Reading an antibody interface against SsaALP, edit by edit

The target is the peptidase C51 domain of SsaALP, a probable autolysin from Staphylococcus aureus. The site combines a tyrosine-rich loop with neighbouring strands and part of a helix. The binder is an antibody Fv.

Target sequence: TPTATTGSNGNASSFNHQNLYTAGQCTWYVFDRRAQAGSPISTYWSDAKYWAGNAANDGYQVNNTPSVGSIMQSTPGPYGHVAYVERVNGDGSILISEMNYTYGPYNMNYRTIPASEVSSYAFIH

Starting design: VH: QVQLVQSGAEVKKPGASVKVSCKASGYTSKYNGVNWMRQAPGQGLEWMGWINIADGVTTYADKFQGRVTFTLDTSISTAYMELSRLRSDDTAVYYCARLVPSEEEATGNIIWGQGTLVTVSS VL: DVVMTQSPLSLPVTLGQPASISCRSSQSVVDDYGANELHWYLQKPGQSPQLLIYEASKRVSGVPDRFSGSGSGTDFTLKISRVEAEDVGVYYCMQRRHTPRTFGQGTKLEIK

The two are predicted to dock like this:
């Protein structure tokens, strides 16, 4: 049962408004960004490195092909990283938005992922 | 174009407080907090801390803990830094700075205010 | 606090000649993603600081390629291949891996 608990920025009683990811982290940002886009996701997927597997278990499509609004998962560091795909460019590169990548927690940035690297990442749709 | 405009210079006596404002103009993100730094005359830069705009959470450098307060008035896009119990060695130029995300460059644009000179003298 | 030590603190340079500034941190500034959270600022006379180099070696857009950064972990270098009059000012390294964020003492570059 998708039951909300105490979250960082949301109402603890509302499933779609509760963000239980650690505030300022990449996971926290992507949860918020997906909600803003009307494509909510679970607040229970744990560290970023587990998201592709947990998303698949929840019935989300996971593959190596980006789409606007999909989540790019990568595995840097001990916790992994997730980002939101803002745009897919005509040359196959993508624009992502992310948090805690440049300048630490709470700092959102954009980044272009070269087409040559895109197929090496997982995308959660 | 995003700019950060700070309040004007202040002269204070020891023991007083000062409140410096930092108003953002142009496009602003609801993410990416406001950093505060200072620079004493002829000296280097010193980070005082930051405040996150999304949730108002603050981080203060230990040196200033207990004397500095950062606040926000998001309705007028303005951040404030208040430093209390001023001493002569608090004389400095105080700066606010903020990351403005850019689709063209991952580092974004780091925008600094023009600085506010606070002079503490008896 | 992580101490950032710059050398030299005063750097007079003949126009057109190379310049080199060293920055050493008292602790590693590598983050969980493997990036060196070491950044170089220039404060030109009478101006607010401006970012030149981020993550040790990456130039901010619009910064001339005569500026280059190198190093990793605790030892970093900023180089200017050919100093121009507009390069005058105080150069600071800054780390943001550890709280509080800390700056080096500054290196004042002057044309002699």
């Amino acid at each position: 049962t998708p039951t909300a608990t105490t979250g960082s920025n949301g109402n603890a009683s509302s499933f779609n408004h509760q963000n239980l990811y650690t505030a300022g982290q990449c996971t926290w940002y992507v949860f918020d960004r997906r909600a803003q886009a009307g494509s909510p996701i679970s607040t229970y997927w744990s560290d970023a490195k587990y998201w592709a597997g947990n998303a698949a278990n929840d019935g989300y499509q996971v593959n190596n092909t980006p789409s606007v609004g999909s989540i790019m998962q990568s595995t840097p560091g001990p916790y992994g990283h997730v980002a939101y795909v803002e745009r897919v460019n005509g040359d196959g590169s993508i624009l992502i938005s992310e948090m805690n990548y440049t300048y630490g927690p709470y700092n959102m940035n954009y980044r272009t992922i070269p087409a040559s690297e895109v197929s090496s990442y997982a995308f959660i749709h | 174009q995003v700019q950060l405009v700070q309040s004007g210079a202040e002269v204070k006596k020891p023991g007083a407080s000062v409140k410096v404002s930092c108003k953002a103009s142009g496009y602003t993100s609801k993410y990416n907090g406001v950093n505060w730094m200072r620079q004493a005359p002829g000296q280097g830069l010193e980070w005082m801390g930051w405040i996150n705009i999304a949730d108002g959470v603050t981080t203060y450098a230990d040196k200033f803990q207990g004397r500095v307060t950062f606040t926000l008035d998001t309705s007028i896009s303005t951040a404030y830094m208040e430093l209390s119990r001023l001493r002569s060695d608090d004389t400095a130029v105080y700066y606010c700075a903020r990351l403005v995300p850019s689709e063209e460059e991952a580092t974004g644009n780091i925008i600094w205010g023009q600085g506010t000179l606070v002079t503490v003298s008896s | 606090d992580v101490v950032m030590t710059q050398s030299p603190l005063s750097l007079p340079v003949t126009l057109g000649q190379p310049a080199s500034i060293s920055c050493r941190s008292s602790q590693s500034v590598v983050d969980d993603y493997g990036a060196n959270e070491l950044h170089w600022y220039l404060q030109k006379p009478g101006q607010s600081p401006q970012l030149l180099i981020y993550e040790a070696s990456k130039r901010v857009s619009g910064v001339p390629d005569r500026f280059s950064g190198s190093g990793s972990g605790t030892d970093f270098t900023l180089k200017i291949s050919r100093v121009e009059a507009e390069d005058v000012g105080v150069y600071y390294c800054m780390q943001r891996r550890h709280t509080p964020r800390t700056f080096g003492q500054g290196t004042k570059l002057e044309i002699k």

Binder residues carry H: for the heavy chain or L: for the light chain, and target residues have no prefix. Numbering is sequential along each chain. Every structure and every change in binding here comes from computation rather than measurement. Each round edits the current lead, initially the starting design, and edits carry forward only where stated.

Round 1 changes H:Pro101 to Val. This CDR-H3 proline rests against Met108 and Tyr110. Does the edit sacrifice binding strength?

Prediction: No, strength is preserved. Valine meets the same residues, suggesting that either compact nonpolar side chain suits this patch.

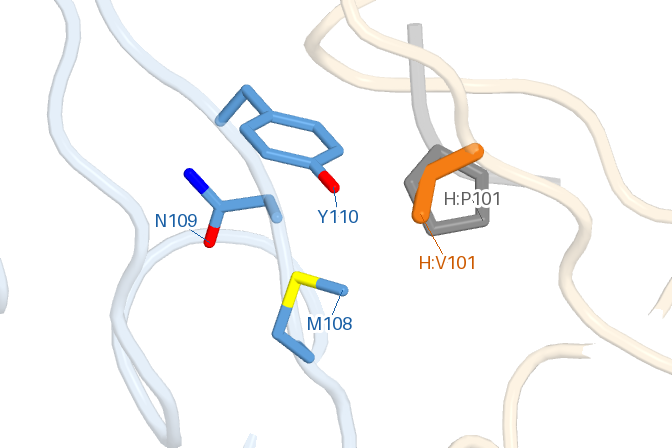
H:Pro101 to Val, with the old side chain gray, the new one orange, and target residues Met108, Asn109 and Tyr110 blue. Here and below, any dashes link polar atoms that lie close in one sampled model; the text goes by what most predictions agree on, which may be fewer bonds.

Round 2 changes H:Glu103 to Pro. The glutamate forms a salt bridge with Arg87 and lies against Leu95 and Tyr110. Would this variant bind less well than the current lead?

Prediction: No, about as well. Proline keeps only the Tyr110 contact, so the salt bridge appears dispensable.

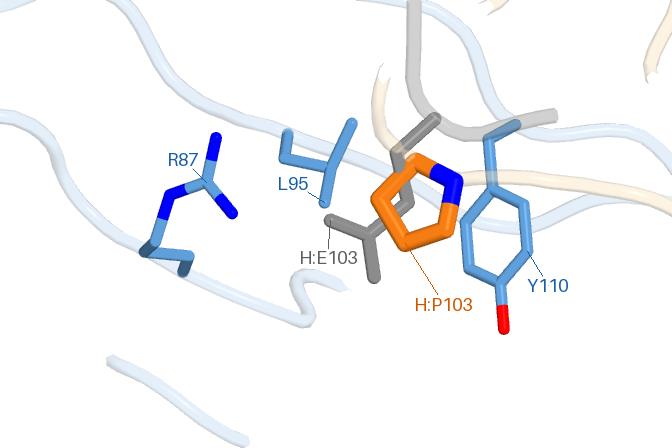
H:Glu103 to Pro beside Arg87, Leu95 and Tyr110.

Round 3 changes H:Gly33 to Asn in CDR-H1, where the glycine grazes Asn107. Does this help or hurt?

Prediction: It helps slightly, and the variant becomes the current lead. The new residue's backbone hydrogen-bonds to Asn107, while several other contacts shift. Replacing a flexible glycine may steady the loop.

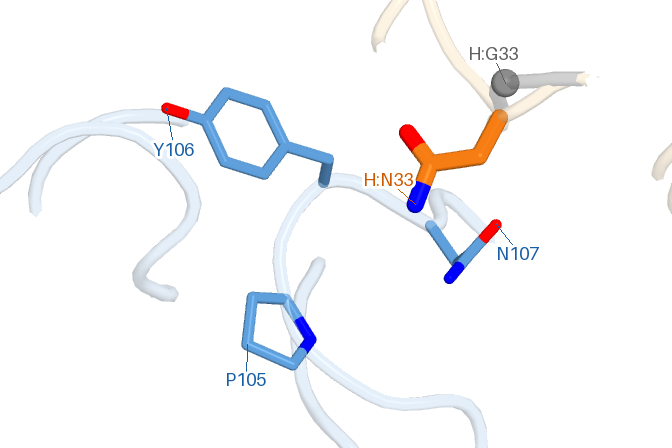
H:Gly33 to Asn beside Pro105, Tyr106 and Asn107.

Round 4 changes H:Asn33 to Leu, replacing the residue whose backbone bonds to Asn107. Does this variant bind more tightly than the current lead?

Prediction: No, binding is essentially unchanged. Leucine loses that bond and leans on Tyr106, so nonpolar contact may compensate.

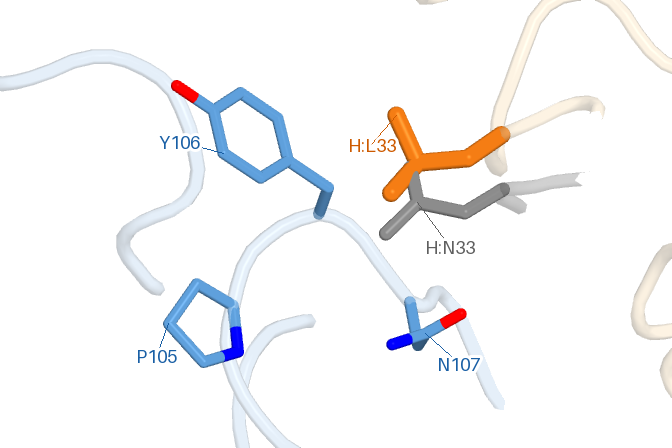
H:Asn33 to Leu beside Pro105, Tyr106 and Asn107.

Round 5 changes H:Asn33 to His, again starting from the asparagine bonded to Asn107. Does this sacrifice binding strength?

Prediction: Yes, strength is sacrificed. Histidine meets Tyr106 as leucine does, so that contact cannot explain the difference. Neighbouring H:Asn32 gains a hydrogen bond to Asn107 but loses its bond to the Met108 backbone, hinting that the rigid ring fits this loop less comfortably.

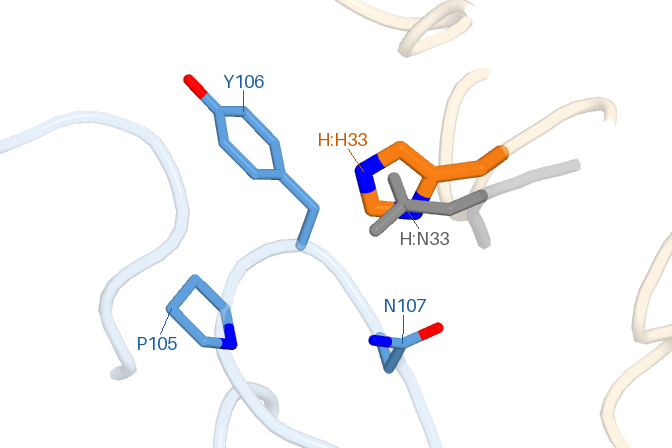
H:Asn33 to His beside Pro105, Tyr106 and Asn107.

Round 6 combines H:Glu103 to Gln with H:Thr107 to Leu. The glutamate pairs with Arg87 and contacts Leu95 and Tyr110, while the threonine only brushes Tyr103. Would this variant bind less well than the current lead?

Prediction: No, about as well. Glutamine keeps the packing and hydrogen-bonds to Arg87, and leucine reaches Tyr101, Tyr103, Asn109 and Arg111. Losses elsewhere, including the bonds from H:Lys30 and H:Tyr31 to Asp32, may offset this broader contact.

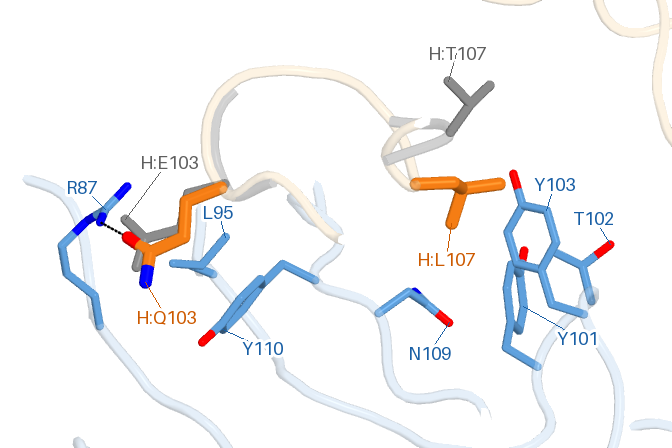
H:Glu103 to Gln and H:Thr107 to Leu among target residues including Arg87, Leu95, Tyr101, Tyr103 and Tyr110.

Round 7 changes L:Tyr33 to Asn. This CDR-L1 tyrosine nestles against Pro76, His81 and Tyr101 and hydrogen-bonds to His81. Does the edit help or hurt?

Prediction: It hurts. Asparagine only skims Asn100, and CDR-H1 loses backbone bonds to Tyr106 and Asn107. The short amide probably cannot span the space that the ring fills.

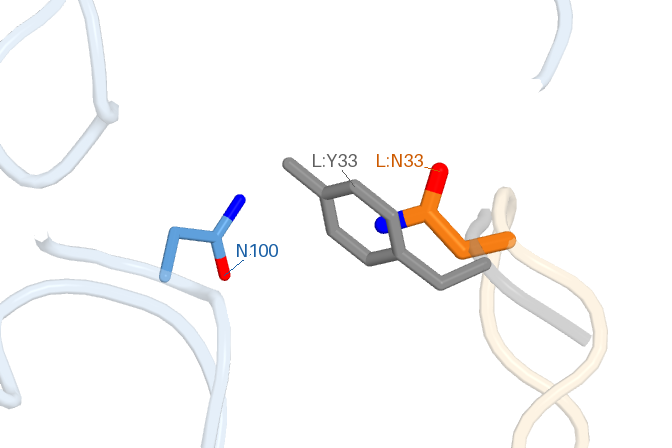
L:Tyr33 to Asn near Asn100, with the old binder laid onto the new pose.

Round 8 changes L:Tyr33 to Ile, replacing the same ring against Pro76, His81 and Tyr101. Does this variant bind more tightly than the current lead?

Prediction: No; binding is weaker. Isoleucine scarcely reaches Pro76 and Tyr101 and makes no bond to His81. Nonpolar character alone seems insufficient without tyrosine's length, flat face or hydroxyl.

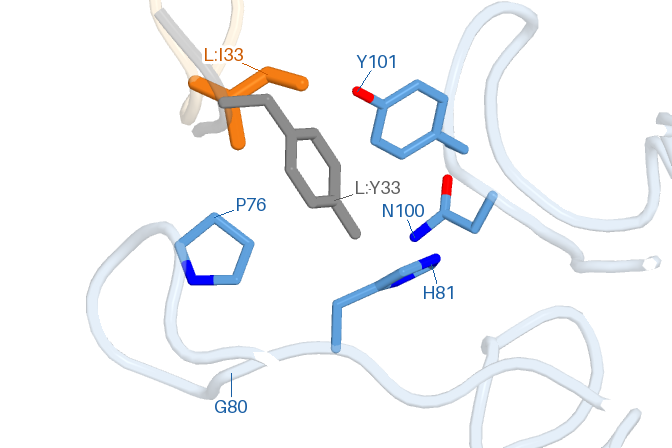
L:Tyr33 to Ile beside Pro76, Gly80, His81, Asn100 and Tyr101.

Round 9 changes L:Asp32 to Ser. The aspartate makes glancing contact with Pro76, Gly77 and Pro78. Does the edit sacrifice binding strength?

Prediction: No, strength is preserved. Serine settles against Pro78. The negative charge has no evident partner in this uncharged stretch, which may be why it is expendable.

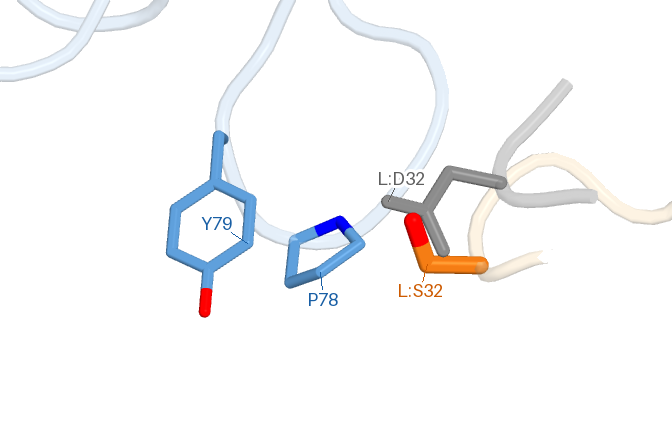
L:Asp32 to Ser beside Pro78 and Tyr79.

Round 10 changes L:Ala35 to Tyr. The alanine lightly touches Thr102. Would this variant bind less well than the current lead?

Prediction: No, about as well. Tyrosine lies against Tyr101 and Thr102 and hydrogen-bonds to Tyr101. As in round 6, H:Lys30 and H:Tyr31 lose their bonds to Asp32, possibly cancelling the local gain.

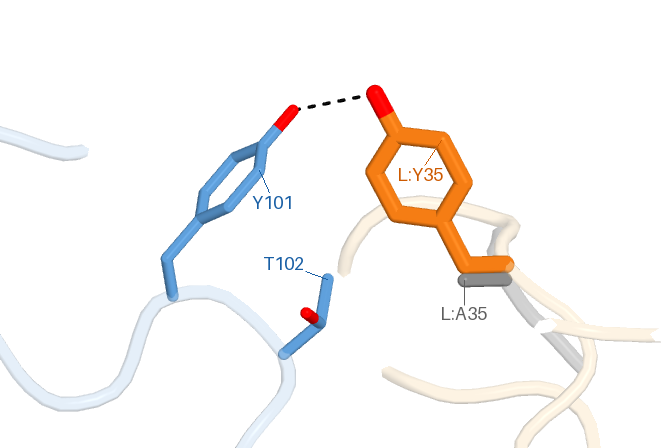
L:Ala35 to Tyr beside Tyr101 and Thr102.

Round 11 changes L:Tyr33 to Ala, putting a methyl group in place of the side chain that meets Pro76, His81 and Tyr101. Does this help or hurt?

Prediction: It hurts. Alanine makes no lasting contact with the target. Like asparagine and isoleucine here, it also comes with loss of the H:Asn33 bond to Asn107, so the tyrosine may help seat the whole Fv.

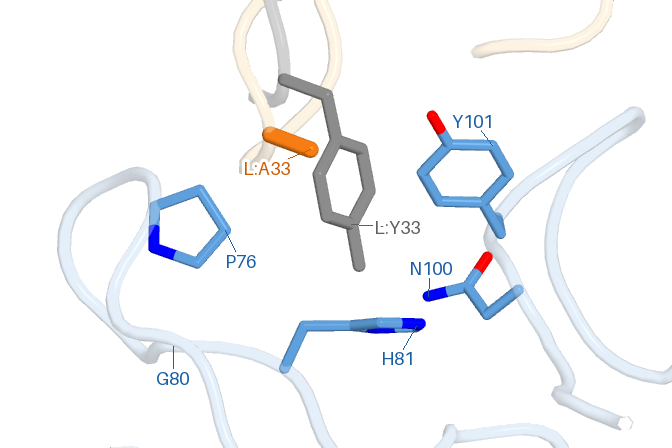
L:Tyr33 to Ala with Pro76, Gly80, His81, Asn100 and Tyr101.

Round 12 combines H:Asn52 to Ala with H:Gly108 to Val. The CDR-H2 asparagine rests on Tyr106, and the CDR-H3 glycine has no consistent target contact. Does this variant bind more tightly than the current lead?

Prediction: Yes, far more tightly, and it becomes the current lead. Alanine keeps the Tyr106 contact, and valine presses against Tyr103. H:Ala106 gains contact with Arg111 and L:Ala35 with Thr102, although H:Glu103 leaves Arg87 and sits near the like-charged Glu86. Small nonpolar groups plausibly suit the tyrosine rings, covering them without burying a polar amide. Neither edit is tested alone, so the credit belongs to the pair.

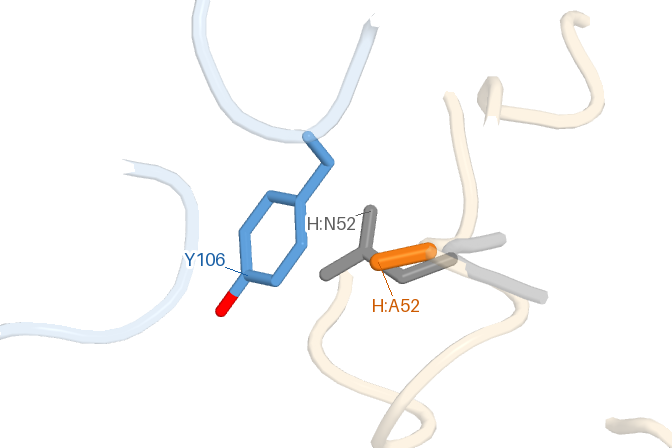
H:Asn52 to Ala beside Tyr106.

Round 13 changes H:Ser102 to Asp. The serine just brushes Tyr110. Does the edit sacrifice binding strength?

Prediction: No, strength is preserved. Aspartate touches Tyr110 equally lightly, probably leaving its charge too peripheral to matter.

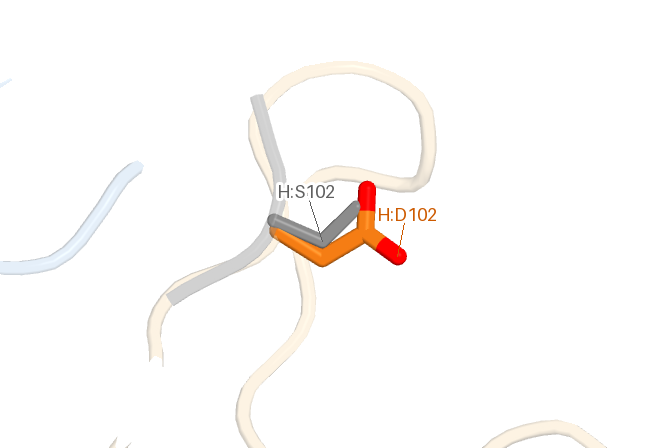
H:Ser102 to Asp, with no target residue near enough to draw.

Round 14 changes H:Ala54 to Tyr. The alanine sits against Trp28. Would this variant bind less well than the current lead?

Prediction: No, about as well. Tyrosine spans Trp28 and Tyr106, and H:Glu103 regains its salt bridge. Contacts with Arg111 and Thr102 are lost elsewhere, which may even the balance.

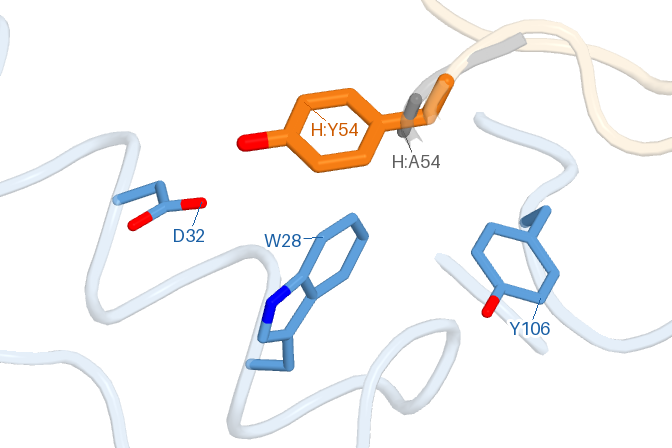
H:Ala54 to Tyr beside Trp28, Asp32 and Tyr106.

Round 15 changes L:Glu37 to Ser. The glutamate lies against Thr102. Does this help or hurt?

Prediction: It helps, and the variant becomes the current lead. Serine hardly reaches Thr102, but L:Glu55 now contacts Tyr103, and L:Arg96 hydrogen-bonds to that tyrosine's backbone. Removing a long, charged side chain may let the target loop settle closer and avoid the cost of shielding a carboxylate from water.

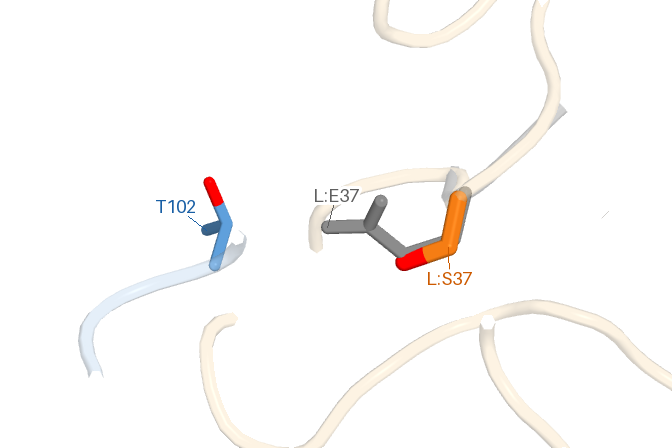
L:Glu37 to Ser beside Thr102.

Round 16 changes H:Val57 to Ala. The valine grazes Tyr106. Does this variant bind more tightly than the current lead?

Prediction: No, binding is essentially unchanged. Alanine makes fuller contact with Tyr106 and other contacts stay put, apparently too small an adjustment to matter.

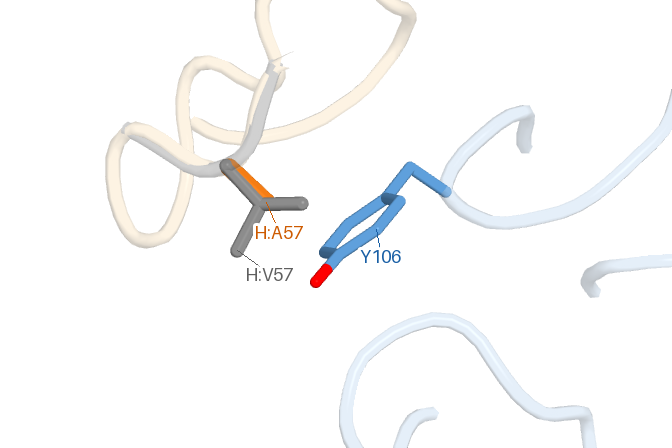
H:Val57 to Ala beside Tyr106.

Round 17 changes H:Ala106 to Val. The alanine contacts Tyr110 and Arg111. Does the edit sacrifice binding strength?

Prediction: No, strength is preserved. Valine keeps these contacts and adds Leu95, while L:Glu55 stops packing against Tyr103, perhaps an even exchange.

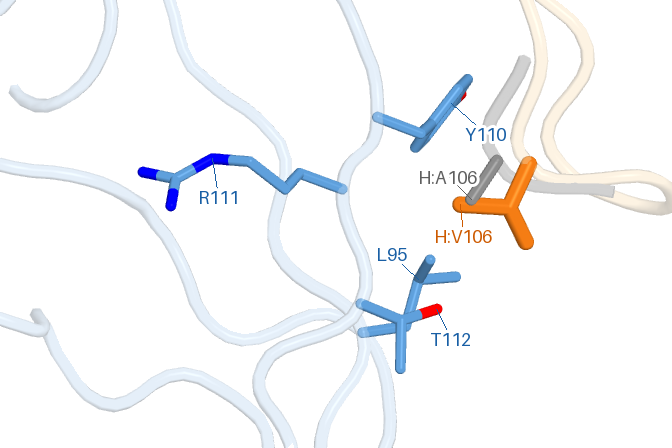
H:Ala106 to Val beside Leu95, Tyr110, Arg111 and Thr112.

Round 18 changes H:Val57 to Asp, at the valine that skims Tyr106. Would this variant bind less well than the current lead?

Prediction: No, about as well. Aspartate rests against Tyr106. With valine, alanine and aspartate faring alike, this position seems fairly indifferent to side-chain chemistry.

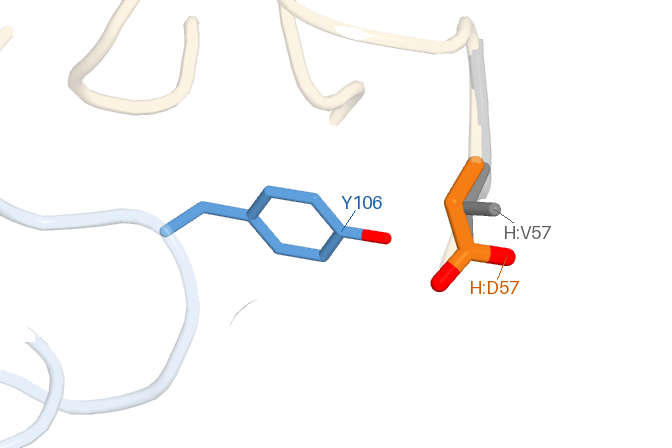
H:Val57 to Asp beside Tyr106.

Round 19 changes H:Asn32 to Arg. The asparagine contacts Asn107, hydrogen-bonds to the Met108 backbone and pairs backbone to backbone with Tyr106. Does the edit help or hurt?

Prediction: Neither. Arginine keeps only the Tyr106 bond, which does not involve its side chain. A new bond between the backbones of H:Tyr31 and Met108 may make up for the losses.

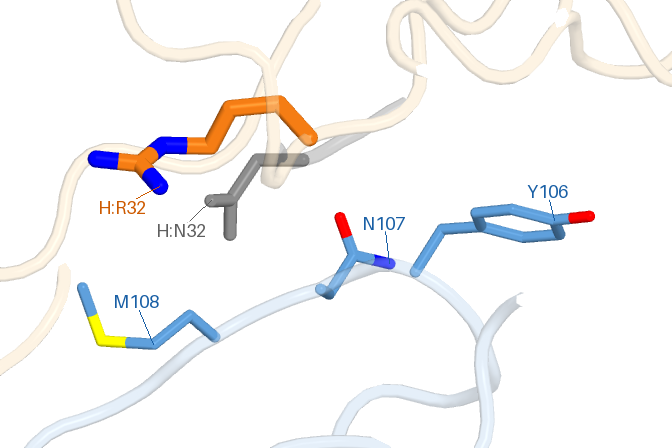
H:Asn32 to Arg beside Tyr106, Asn107 and Met108.

The best design overall is the lead from round 15, carrying H:Gly33 to Asn, H:Asn52 to Ala, H:Gly108 to Val and L:Glu37 to Ser. It is predicted to bind far better than the starting design, and its interface is modelled with confidence.

Final design: VH: QVQLVQSGAEVKKPGASVKVSCKASGYTSKYNNVNWMRQAPGQGLEWMGWIAIADGVTTYADKFQGRVTFTLDTSISTAYMELSRLRSDDTAVYYCARLVPSEEEATVNIIWGQGTLVTVSS VL: DVVMTQSPLSLPVTLGQPASISCRSSQSVVDDYGANSLHWYLQKPGQSPQLLIYEASKRVSGVPDRFSGSGSGTDFTLKISRVEAEDVGVYYCMQRRHTPRTFGQGTKLEIK

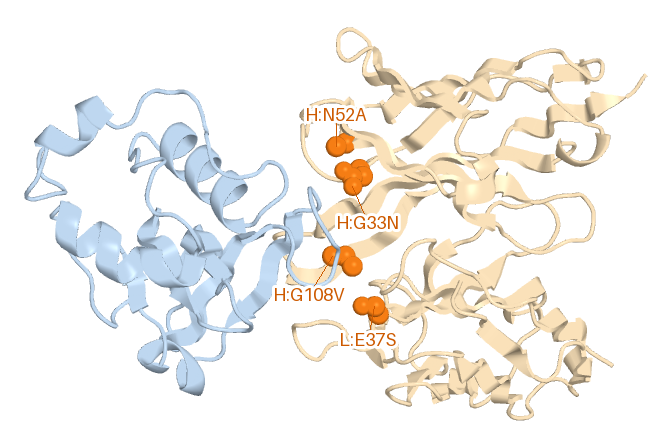
The whole final complex, with the target pale blue, the binder pale orange and the side chains that differ from the start as orange spheres.

The predictions favor a binder that fits closely around the target's tyrosine-rich loop. The clearest preference is for L:Tyr33, whose side chain reaches Pro76, His81 and Tyr101 and hydrogen-bonds to His81. They also favor the small nonpolar pair of H:Ala52 against Tyr106 and H:Val108 against Tyr103, a short neutral serine at L:37 and, slightly, asparagine over glycine at H:33, where leucine does about as well.

In the final model, H:Lys30 pairs its positive charge with Asp32, H:Tyr31 covers Trp28, Tyr29, Met99 and Met108, H:Trp50 and H:Asp55 meet Tyr106, and H:Leu99, L:Glu55 and L:Arg96 meet Tyr103. These residues are never edited, so the case for keeping them rests on contacts alone. There is more freedom at positions such as H:57 and H:101 to H:103.

The predictions argue against shortening L:Tyr33, placing histidine at H:33 or keeping glutamate at L:37. They give no reward for extra bulk at L:35, H:54 or H:106, where new contacts come with losses elsewhere, so an edit is best judged across the whole interface.